Side-chain replacements in a minibinder against GDSL esterase/lipase At4g01130

A phenylalanine on a loop of the target, the plant GDSL esterase/lipase At4g01130, lay against the end of the first helix of a 63-residue minibinder, in a site rich in aromatic rings. Nothing was measured here: every structure and outcome was a computed prediction.

Target sequence: MASDINRRRSFSLLVLIIVMLYGHKGDSKCDFEAIFNFGDSNSDTGGFWAAFPAQSGPWGMTYFKKPAGRASDGRLIIDFLAKSLGMPFLSPYLQSIGSDFRHGANFATLASTVLLPNTSLFVSGISPFSLAIQLNQMKQFKVNVDESHSLDRPGLKILPSKIVFGKSLYTFYIGQNDFTSNLASIGVERVKLYLPQVIGQIAGTIKEIYGIGGRTFLVLNLAPVGCYPAILTGYTHTDADLDKYGCLIPVNKAVKYYNTLLNKTLSQTRTELKNATVIYLDTHKILLDLFQHPKSYGMKHGIKACCGYGGRPYNFNQKLFCGNTKVIGNFSTTAKACHDPHNYVSWDGIHATEAANHHISMAILDGSISYPPFILNNLCSP

Starting binder: MMTIDERLERFVRNHVGDEKVQKELLDFLRKKADESDPGLSDEEKLSVAGRALIELLGENGFF

In silico complex, binder last:
Amino acid sequence: MASDINRRRSFSLLVLIIVMLYGHKGDSKCDFEAIFNFGDSNSDTGGFWAAFPAQSGPWGMTYFKKPAGRASDGRLIIDFLAKSLGMPFLSPYLQSIGSDFRHGANFATLASTVLLPNTSLFVSGISPFSLAIQLNQMKQFKVNVDESHSLDRPGLKILPSKIVFGKSLYTFYIGQNDFTSNLASIGVERVKLYLPQVIGQIAGTIKEIYGIGGRTFLVLNLAPVGCYPAILTGYTHTDADLDKYGCLIPVNKAVKYYNTLLNKTLSQTRTELKNATVIYLDTHKILLDLFQHPKSYGMKHGIKACCGYGGRPYNFNQKLFCGNTKVIGNFSTTAKACHDPHNYVSWDGIHATEAANHHISMAILDGSISYPPFILNNLCSP
Amino acid sequence: MMTIDERLERFVRNHVGDEKVQKELLDFLRKKADESDPGLSDEEKLSVAGRALIELLGENGFF
Repeated sequence: MASDINRRRSFSLLVLIIVMLYGHKGDSKCDFEAIFNFGDSNSDTGGFWAAFPAQSGPWGMTYFKKPAGRASDGRLIIDFLAKSLGMPFLSPYLQSIGSDFRHGANFATLASTVLLPNTSLFVSGISPFSLAIQLNQMKQFKVNVDESHSLDRPGLKILPSKIVFGKSLYTFYIGQNDFTSNLASIGVERVKLYLPQVIGQIAGTIKEIYGIGGRTFLVLNLAPVGCYPAILTGYTHTDADLDKYGCLIPVNKAVKYYNTLLNKTLSQTRTELKNATVIYLDTHKILLDLFQHPKSYGMKHGIKACCGYGGRPYNFNQKLFCGNTKVIGNFSTTAKACHDPHNYVSWDGIHATEAANHHISMAILDGSISYPPFILNNLCSP
Repeated sequence: MMTIDERLERFVRNHVGDEKVQKELLDFLRKKADESDPGLSDEEKLSVAGRALIELLGENGFF
């Protein structure tokens, strides 16, 4: 344990020194020209809401001071990554008006699964949104870029150059909905049976993007969903199923199974893709530590939602989500936000607060949770 | 200017590949917009439909 930590710290320092020397020898440019992001609500920067004008309050209250299409009180991990690389926040691919795609695009859509839906939405409750759709959007984006060089007038360019795809970062934060959507109905052991297929399709998508020019891939692993207020409220269990931190043991054991297989599959993918960088990001480690030890991060609440209603001690009720209002008896009841979201790991019982996302992003940027070690944090000049 | 129905059709086509799922989602969204307060603006009706979809997805464990 200790020698592994020291070796990783030494290697990370060496990589940082090489990157700094490299950057000081050349032009003051970023190593990456663009980010292309794939995911669900954990990285959706407005793609779902592009068709719907009003995500309402209290979403976005911390940073944006208004709803900003994000499933958080503020910024997401992808927002912090873009900023650290000297890029604007990613525009959703489906938001055509006002978007600038010169630094990439965000294909993430809330509720997306990795696997395709195979039955009726209203018979089985299967999500209509999937990674395959996002891959098709990425492919169409590349077609649009290639064609724009034939047709674009100078000065009207909102698309990157043709060579961007080999100089881009491709980020994946998806698979949670495949895990969670069936969990209560079929139980965790049945969920485990299809997780290899989920992971295989993530790897397959990476290989397809490699085939169109992608070379640098970051894959965030599965969060400890057994610590989520929504899962704790909705998954039938007894006190014997809870660990000493109040998280669901059998659920998080299956999450660990998923993450072990994901890392192994990405290691295989890494050996198959010549001249590509494929990075496993253990963001689960940081989020678990936040849930278990919020005080170590200057927070007060691990497994309690800032924005919610009922469901003590979690402040989560599946029938009254954050920001929604229902009439109960003669009174309207609103699932309200707490006044101090910086003290909470969980925003709404499902999604992390900006404060938690910030801590996770710092660990990504310093390379401490990257396998193999990878330093992402660069200074960029205009 | 696009109508509510045209905006919902565009959303569904952009996000869903299966024609049966497209029809079911579109019918759901139309119904929620149509059931909303007739005094609401088109933007407000779309917002009602979007919130209803998120509530449905969350009830089914999609987040």

Each candidate was made by replacing binder residues in the template, the best design up to that point, and was compared with it.

The first candidate, p.Leu53His, changed a third-helix leucine that rested against target Phe48. The variant was predicted to bind the target worse. Histidine still reached Phe48, but binder Asn14 lost its hydrogen bond to target Gln137, and binder Val16 left target Phe129. A polar ring probably suited these oily surroundings less than leucine did.

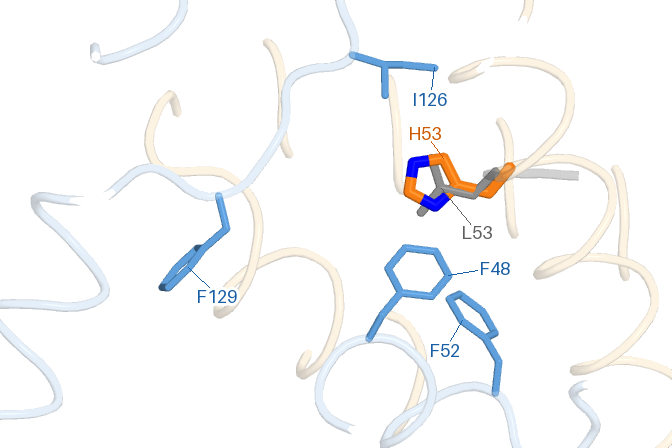
The p.Leu53His site near target Phe48, Phe52 and Phe129, with the old side chain gray, the new one orange and target residues blue. These views use one predicted model apiece and draw its polar contacts as dashes; the discussion ignores those that don't recur across predictions.

In p.Glu24Met + p.Leu46Ile, the second-helix glutamate had hydrogen-bonded to target Ser120 and the Leu121 backbone, while the third-helix leucine touched target Pro53. With both replacements applied, binding was expected to stay flat, and the template was kept. Met24 lay against target Ser120 without those bonds, and Ile46 shifted to target Phe52. Elsewhere, binder Lys20 met target Thr119 and a salt bridge to target Lys326 disappeared, so gains and losses may have cancelled.

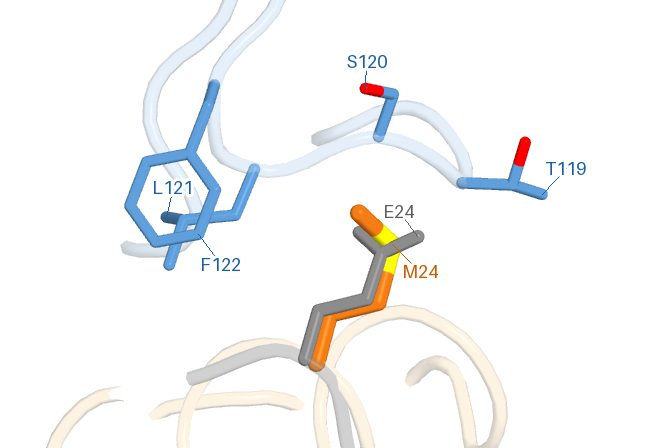
The p.Glu24Met site beside target Ser120, Leu121 and Phe122.

Next, p.Phe62Tyr altered a ring in the binder's tail that nestled among target residues including Ala111, Gly125, Ser127 and Ser181. According to the prediction, the variant bound about as well as the template, which stayed. The added hydroxyl bonded to the backbone of target Gly125 and Ser127, but the binder's second helix lost contacts with target Leu121, perhaps offsetting this.

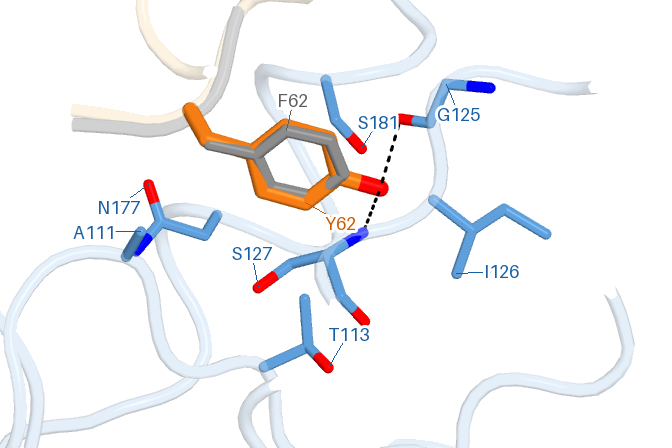
The p.Phe62Tyr site among target Ala111, Gly125, Ser127 and Ser181.

Candidate p.Glu24Met + p.Phe63Asn changed the glutamate beside target Ser120 and the binder's last residue, which touched target Thr180 and Ile350 and bonded through its backbone to target Ser41, Ala111 and Asn177. Predicted affinity versus the template was far lower. The binder could not be placed reliably. Since Met24 had been tolerated in another pair, losing the terminal ring was the likelier cause.

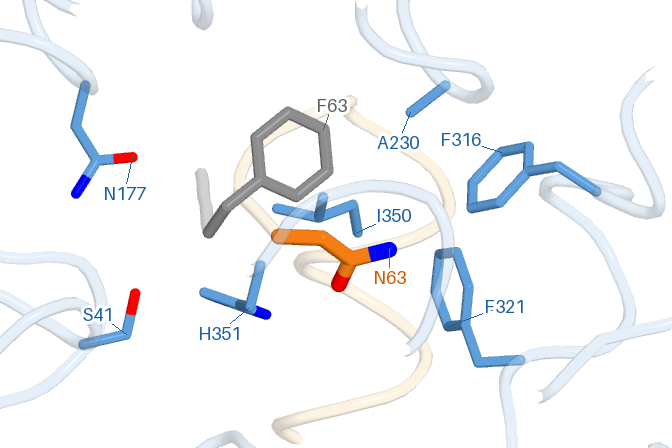
The p.Phe63Asn replacement laid onto the template's pose, near target Ser41, Asn177 and Ile350.

In p.Gly50Ala + p.Arg51Glu, both on the third helix, the glycine had only grazed target Phe48 and Phe52, and the arginine target Trp49, Ser56 and Asn324. The variant was predicted to bind better and became the template. Ala50 settled against target Trp49 and Phe52, while Glu51 just brushed target Ser56. A methyl group can fill a gap and steady a helix, although neither replacement was tested alone.

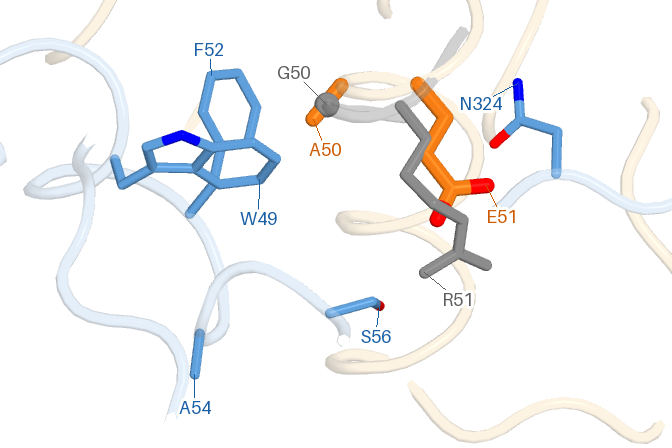
The p.Gly50Ala + p.Arg51Glu sites facing target Trp49, Phe52 and Ser56.

The pair p.Phe28Met + p.Glu43Met replaced a second-helix ring touching target Phe122 and a third-helix glutamate touching target Pro53. With these applied, binding was expected to drop sharply. No dependable arrangement of the complex emerged. Losing ring-to-ring packing may have mattered, but the two effects could not be separated.

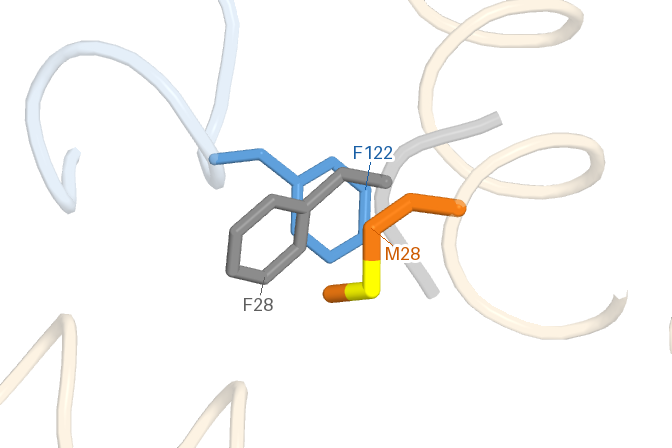
The p.Phe28Met site beside target Phe122.

Candidate p.Glu24Lys + p.Leu46Ile revisited the glutamate, now against target Ser120 and Phe122, and the leuc­ine on target Pro53. According to the prediction, it bound far worse than the template. Its position on the target was uncertain. The charge reversal was a plausible cause, since Ile46 had been tolerated earlier, though that was before binder Ala50 arrived one helical turn away.

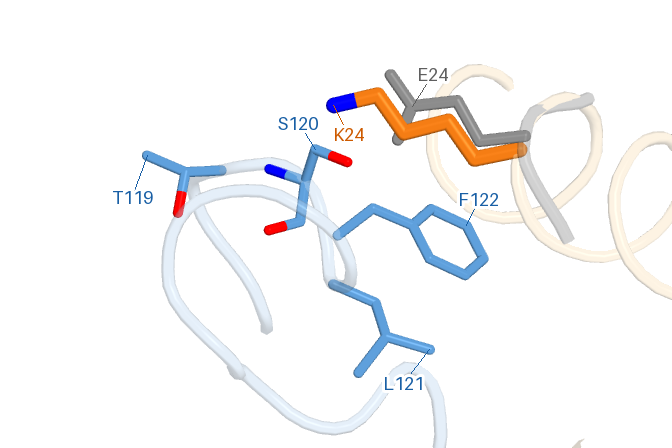
The p.Glu24Lys replacement laid onto the template's pose, near target Ser120 and Phe122.

The single replacement p.His15Arg changed a first-helix histidine lying against target Leu94, Thr109 and Phe129. Predicted affinity was higher, and this candidate became the template. Arginine kept the packing with target Leu94 and Phe129 and added a hydrogen bond to the backbone of target Gly47. Its long stem and hydrogen-donating tip apparently served both purposes at once.

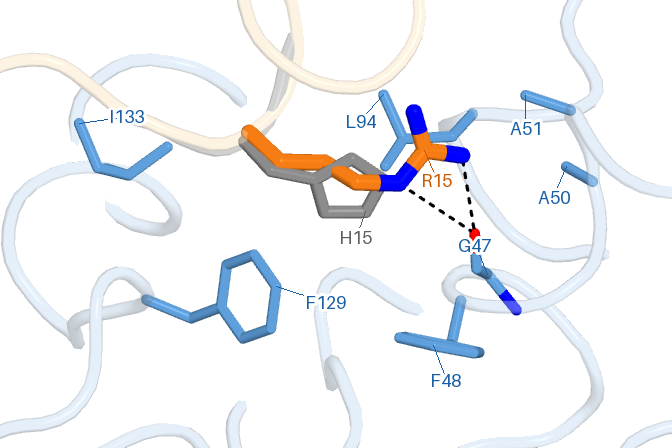
The p.His15Arg site among target Gly47, Leu94 and Phe129.

Then p.Arg15Asp + p.Glu59Thr exchanged that arginine, bonded to target Gly47, and a third-helix glutamate whose backbone bonded to target Gln318. The variant was predicted to bind worse. Asp15 retained only target Phe129, and Thr59 hardly reached the target. Both hydrogen bonds were gone, and either loss could have contributed.

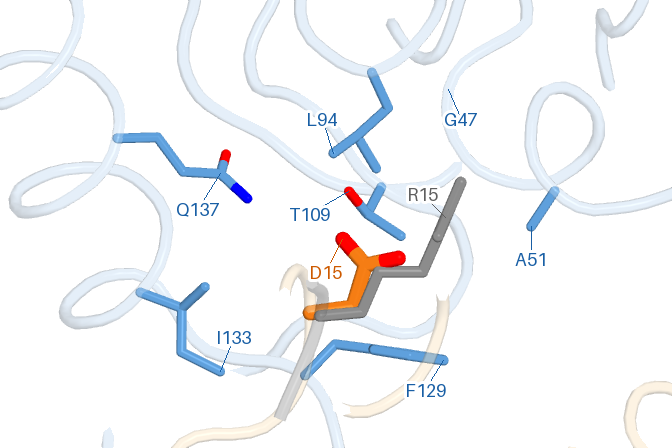
The p.Arg15Asp site near target Gly47, Leu94 and Phe129.

Candidate p.Phe11Leu changed a first-helix ring surrounded by target Phe48, Ala51, Phe52 and Phe129. With leucine there, binding was expected to fall steeply. The smaller side chain kept target Ala51 and Phe52 but lost Phe48 and Phe129, suggesting that this aromatic cluster needed a ring's size and shape as well as its oiliness.

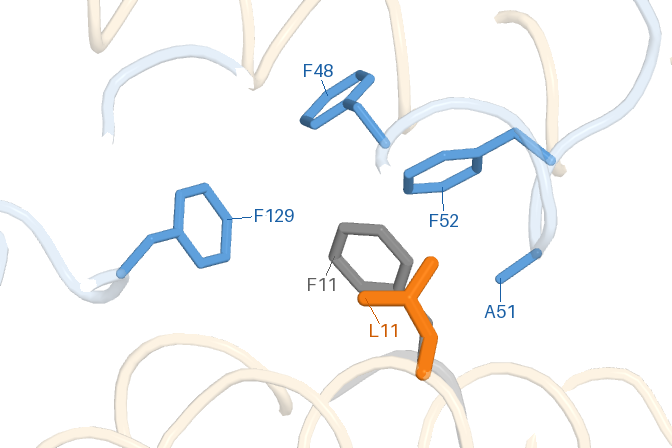
The p.Phe11Leu site among target Phe48, Ala51, Phe52 and Phe129.

In p.Arg15Val + p.Phe63Leu, the arginine had reached target Gly47, and the terminal ring had rested on target Ile350 and His351. According to the prediction, the variant bound far worse than the template. Val15 kept its packing but could not bond to Gly47. Leu63 traded target Ile350 for Leu110 and lost backbone bonds to target Ser41 and Ala111. The ring may have held the tail in register, though both replacements could have done harm.

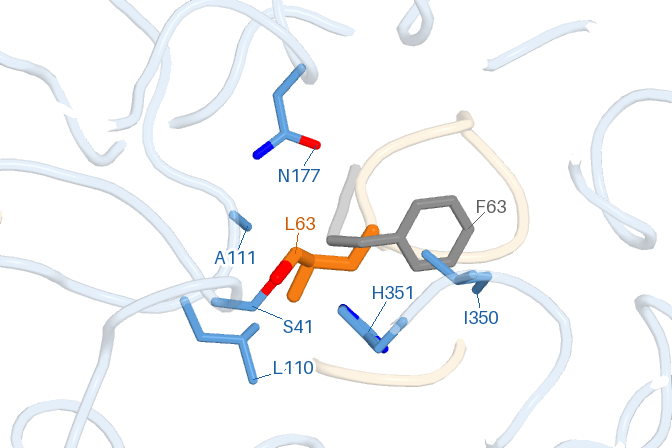
The p.Phe63Leu site near target Ser41, Leu110, Ile350 and His351.

The pair p.Val21Gln + p.Phe62Asn replaced a second-helix valine on target Pro117 and Pro128, and the tail ring beside target Gly125 and Ser127. Predicted affinity versus the template was higher, and both replacements were carried forward. Gln21 bonded to the backbone of target Pro117 and Thr119. Asn62 bonded to target Ser181 and the Gly125 and Ser127 backbone, while binder Asn60 and Gly61 gained backbone bonds to target Asn182 and Ser181. Tyrosine had reached Gly125 and Ser127 without benefit, so the gain may have come from the tail's additional bonds, from Gln21, or from both.

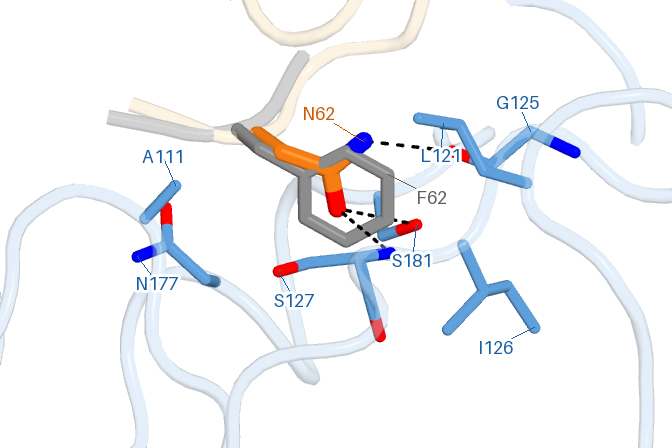
The p.Phe62Asn site among target Gly125, Ser127 and Ser181.

Candidate p.Arg15Tyr + p.Gln21Ala changed side chains that bonded to the target backbone, the first at Gly47 and the second at Pro117 and Thr119. It was predicted to bind far worse. Tyr15 kept the Gly47 bond and packed more widely, whereas Ala21 made no lasting contact. That pointed toward the missing glutamine, although a poorly accommodated tyrosine could not be excluded.

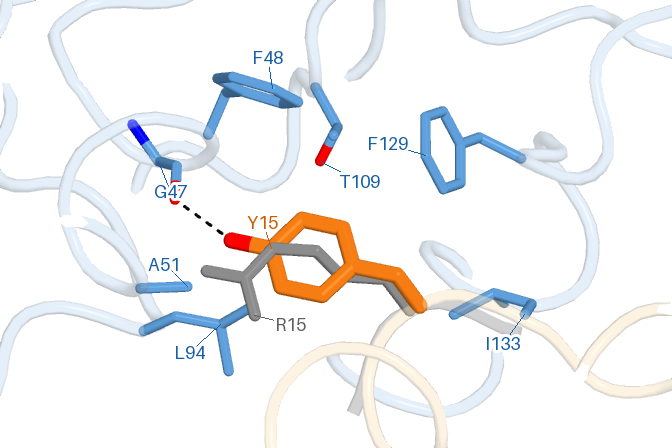
The p.Arg15Tyr site among target Gly47, Phe48, Leu94 and Phe129.

In p.Arg15Lys + p.Asn62Asp, the arginine had bonded to target Gly47, and the asparagine to target Gly125, Ser127 and Ser181. With both replaced, binding was expected to go down greatly. The complex was too uncertain for contacts to be read. Aspartate lacks asparagine's hydrogen-donating amide and lysine lacks arginine's broad tip, so either might have been responsible.

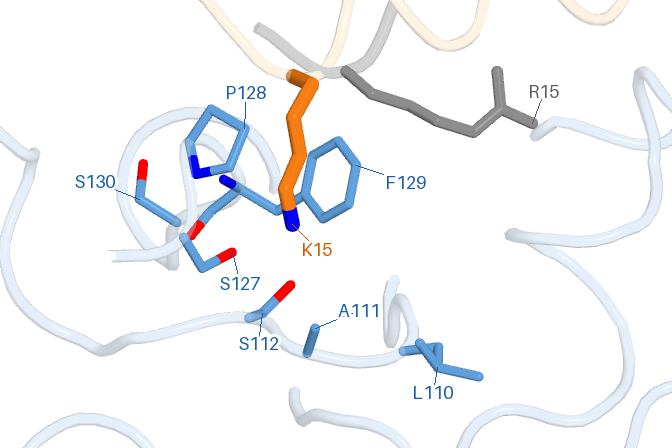
The p.Arg15Lys replacement laid onto the template's pose, near target Leu110, Pro128 and Phe129.

The pair p.Gly61Leu + p.Phe63Asn altered a tail glycine whose backbone bonded to target Thr180 and Ser181, and the terminal ring on target Thr180 and Ile350. Predicted affinity versus the template was far lower. No trustworthy placement was found. Leucine may have hindered a bend that glycine allowed, and Asn63 had already appeared in another poor candidate.

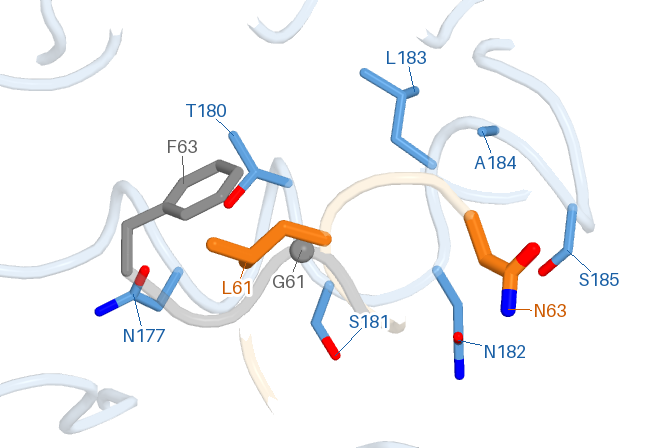
The p.Gly61Leu + p.Phe63Asn replacements laid onto the template's pose, near target Asn177, Thr180 and Ser181.

The best design carried p.His15Arg + p.Val21Gln + p.Gly50Ala + p.Arg51Glu + p.Phe62Asn. It was predicted to bind far better than the starting binder, with a confidently modelled interface.

Final binder: MMTIDERLERFVRNRVGDEKQQKELLDFLRKKADESDPGLSDEEKLSVAAEALIELLGENGNF

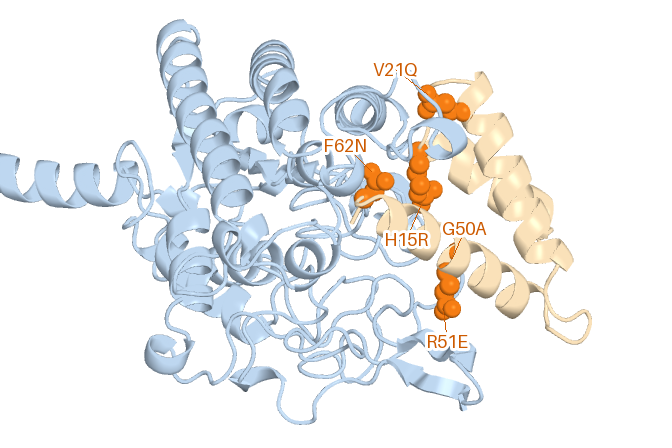
The whole final complex, with the target pale blue, the binder pale orange and side chains that differ from the start as orange spheres.

Overall, the predictions favored a binder that covered the target's aromatic patch with nonpolar side chains and offered hydrogen bonds to the backbone nearby. Binder Phe11 and Leu53 suited the patch around target Phe48, and Arg15 combined packing with a bond to target Gly47. Ala50 with Glu51, and the neutral amides Gln21 with Asn62, were favored as pairs. The clearest things to avoid in the binder were a smaller side chain such as leucine at 11 and a polar one such as histidine at 53. Paired replacements also argued, less directly, for keeping Phe28, Gly61 and especially Phe63, and against lysine at 24 or aspartate at 62.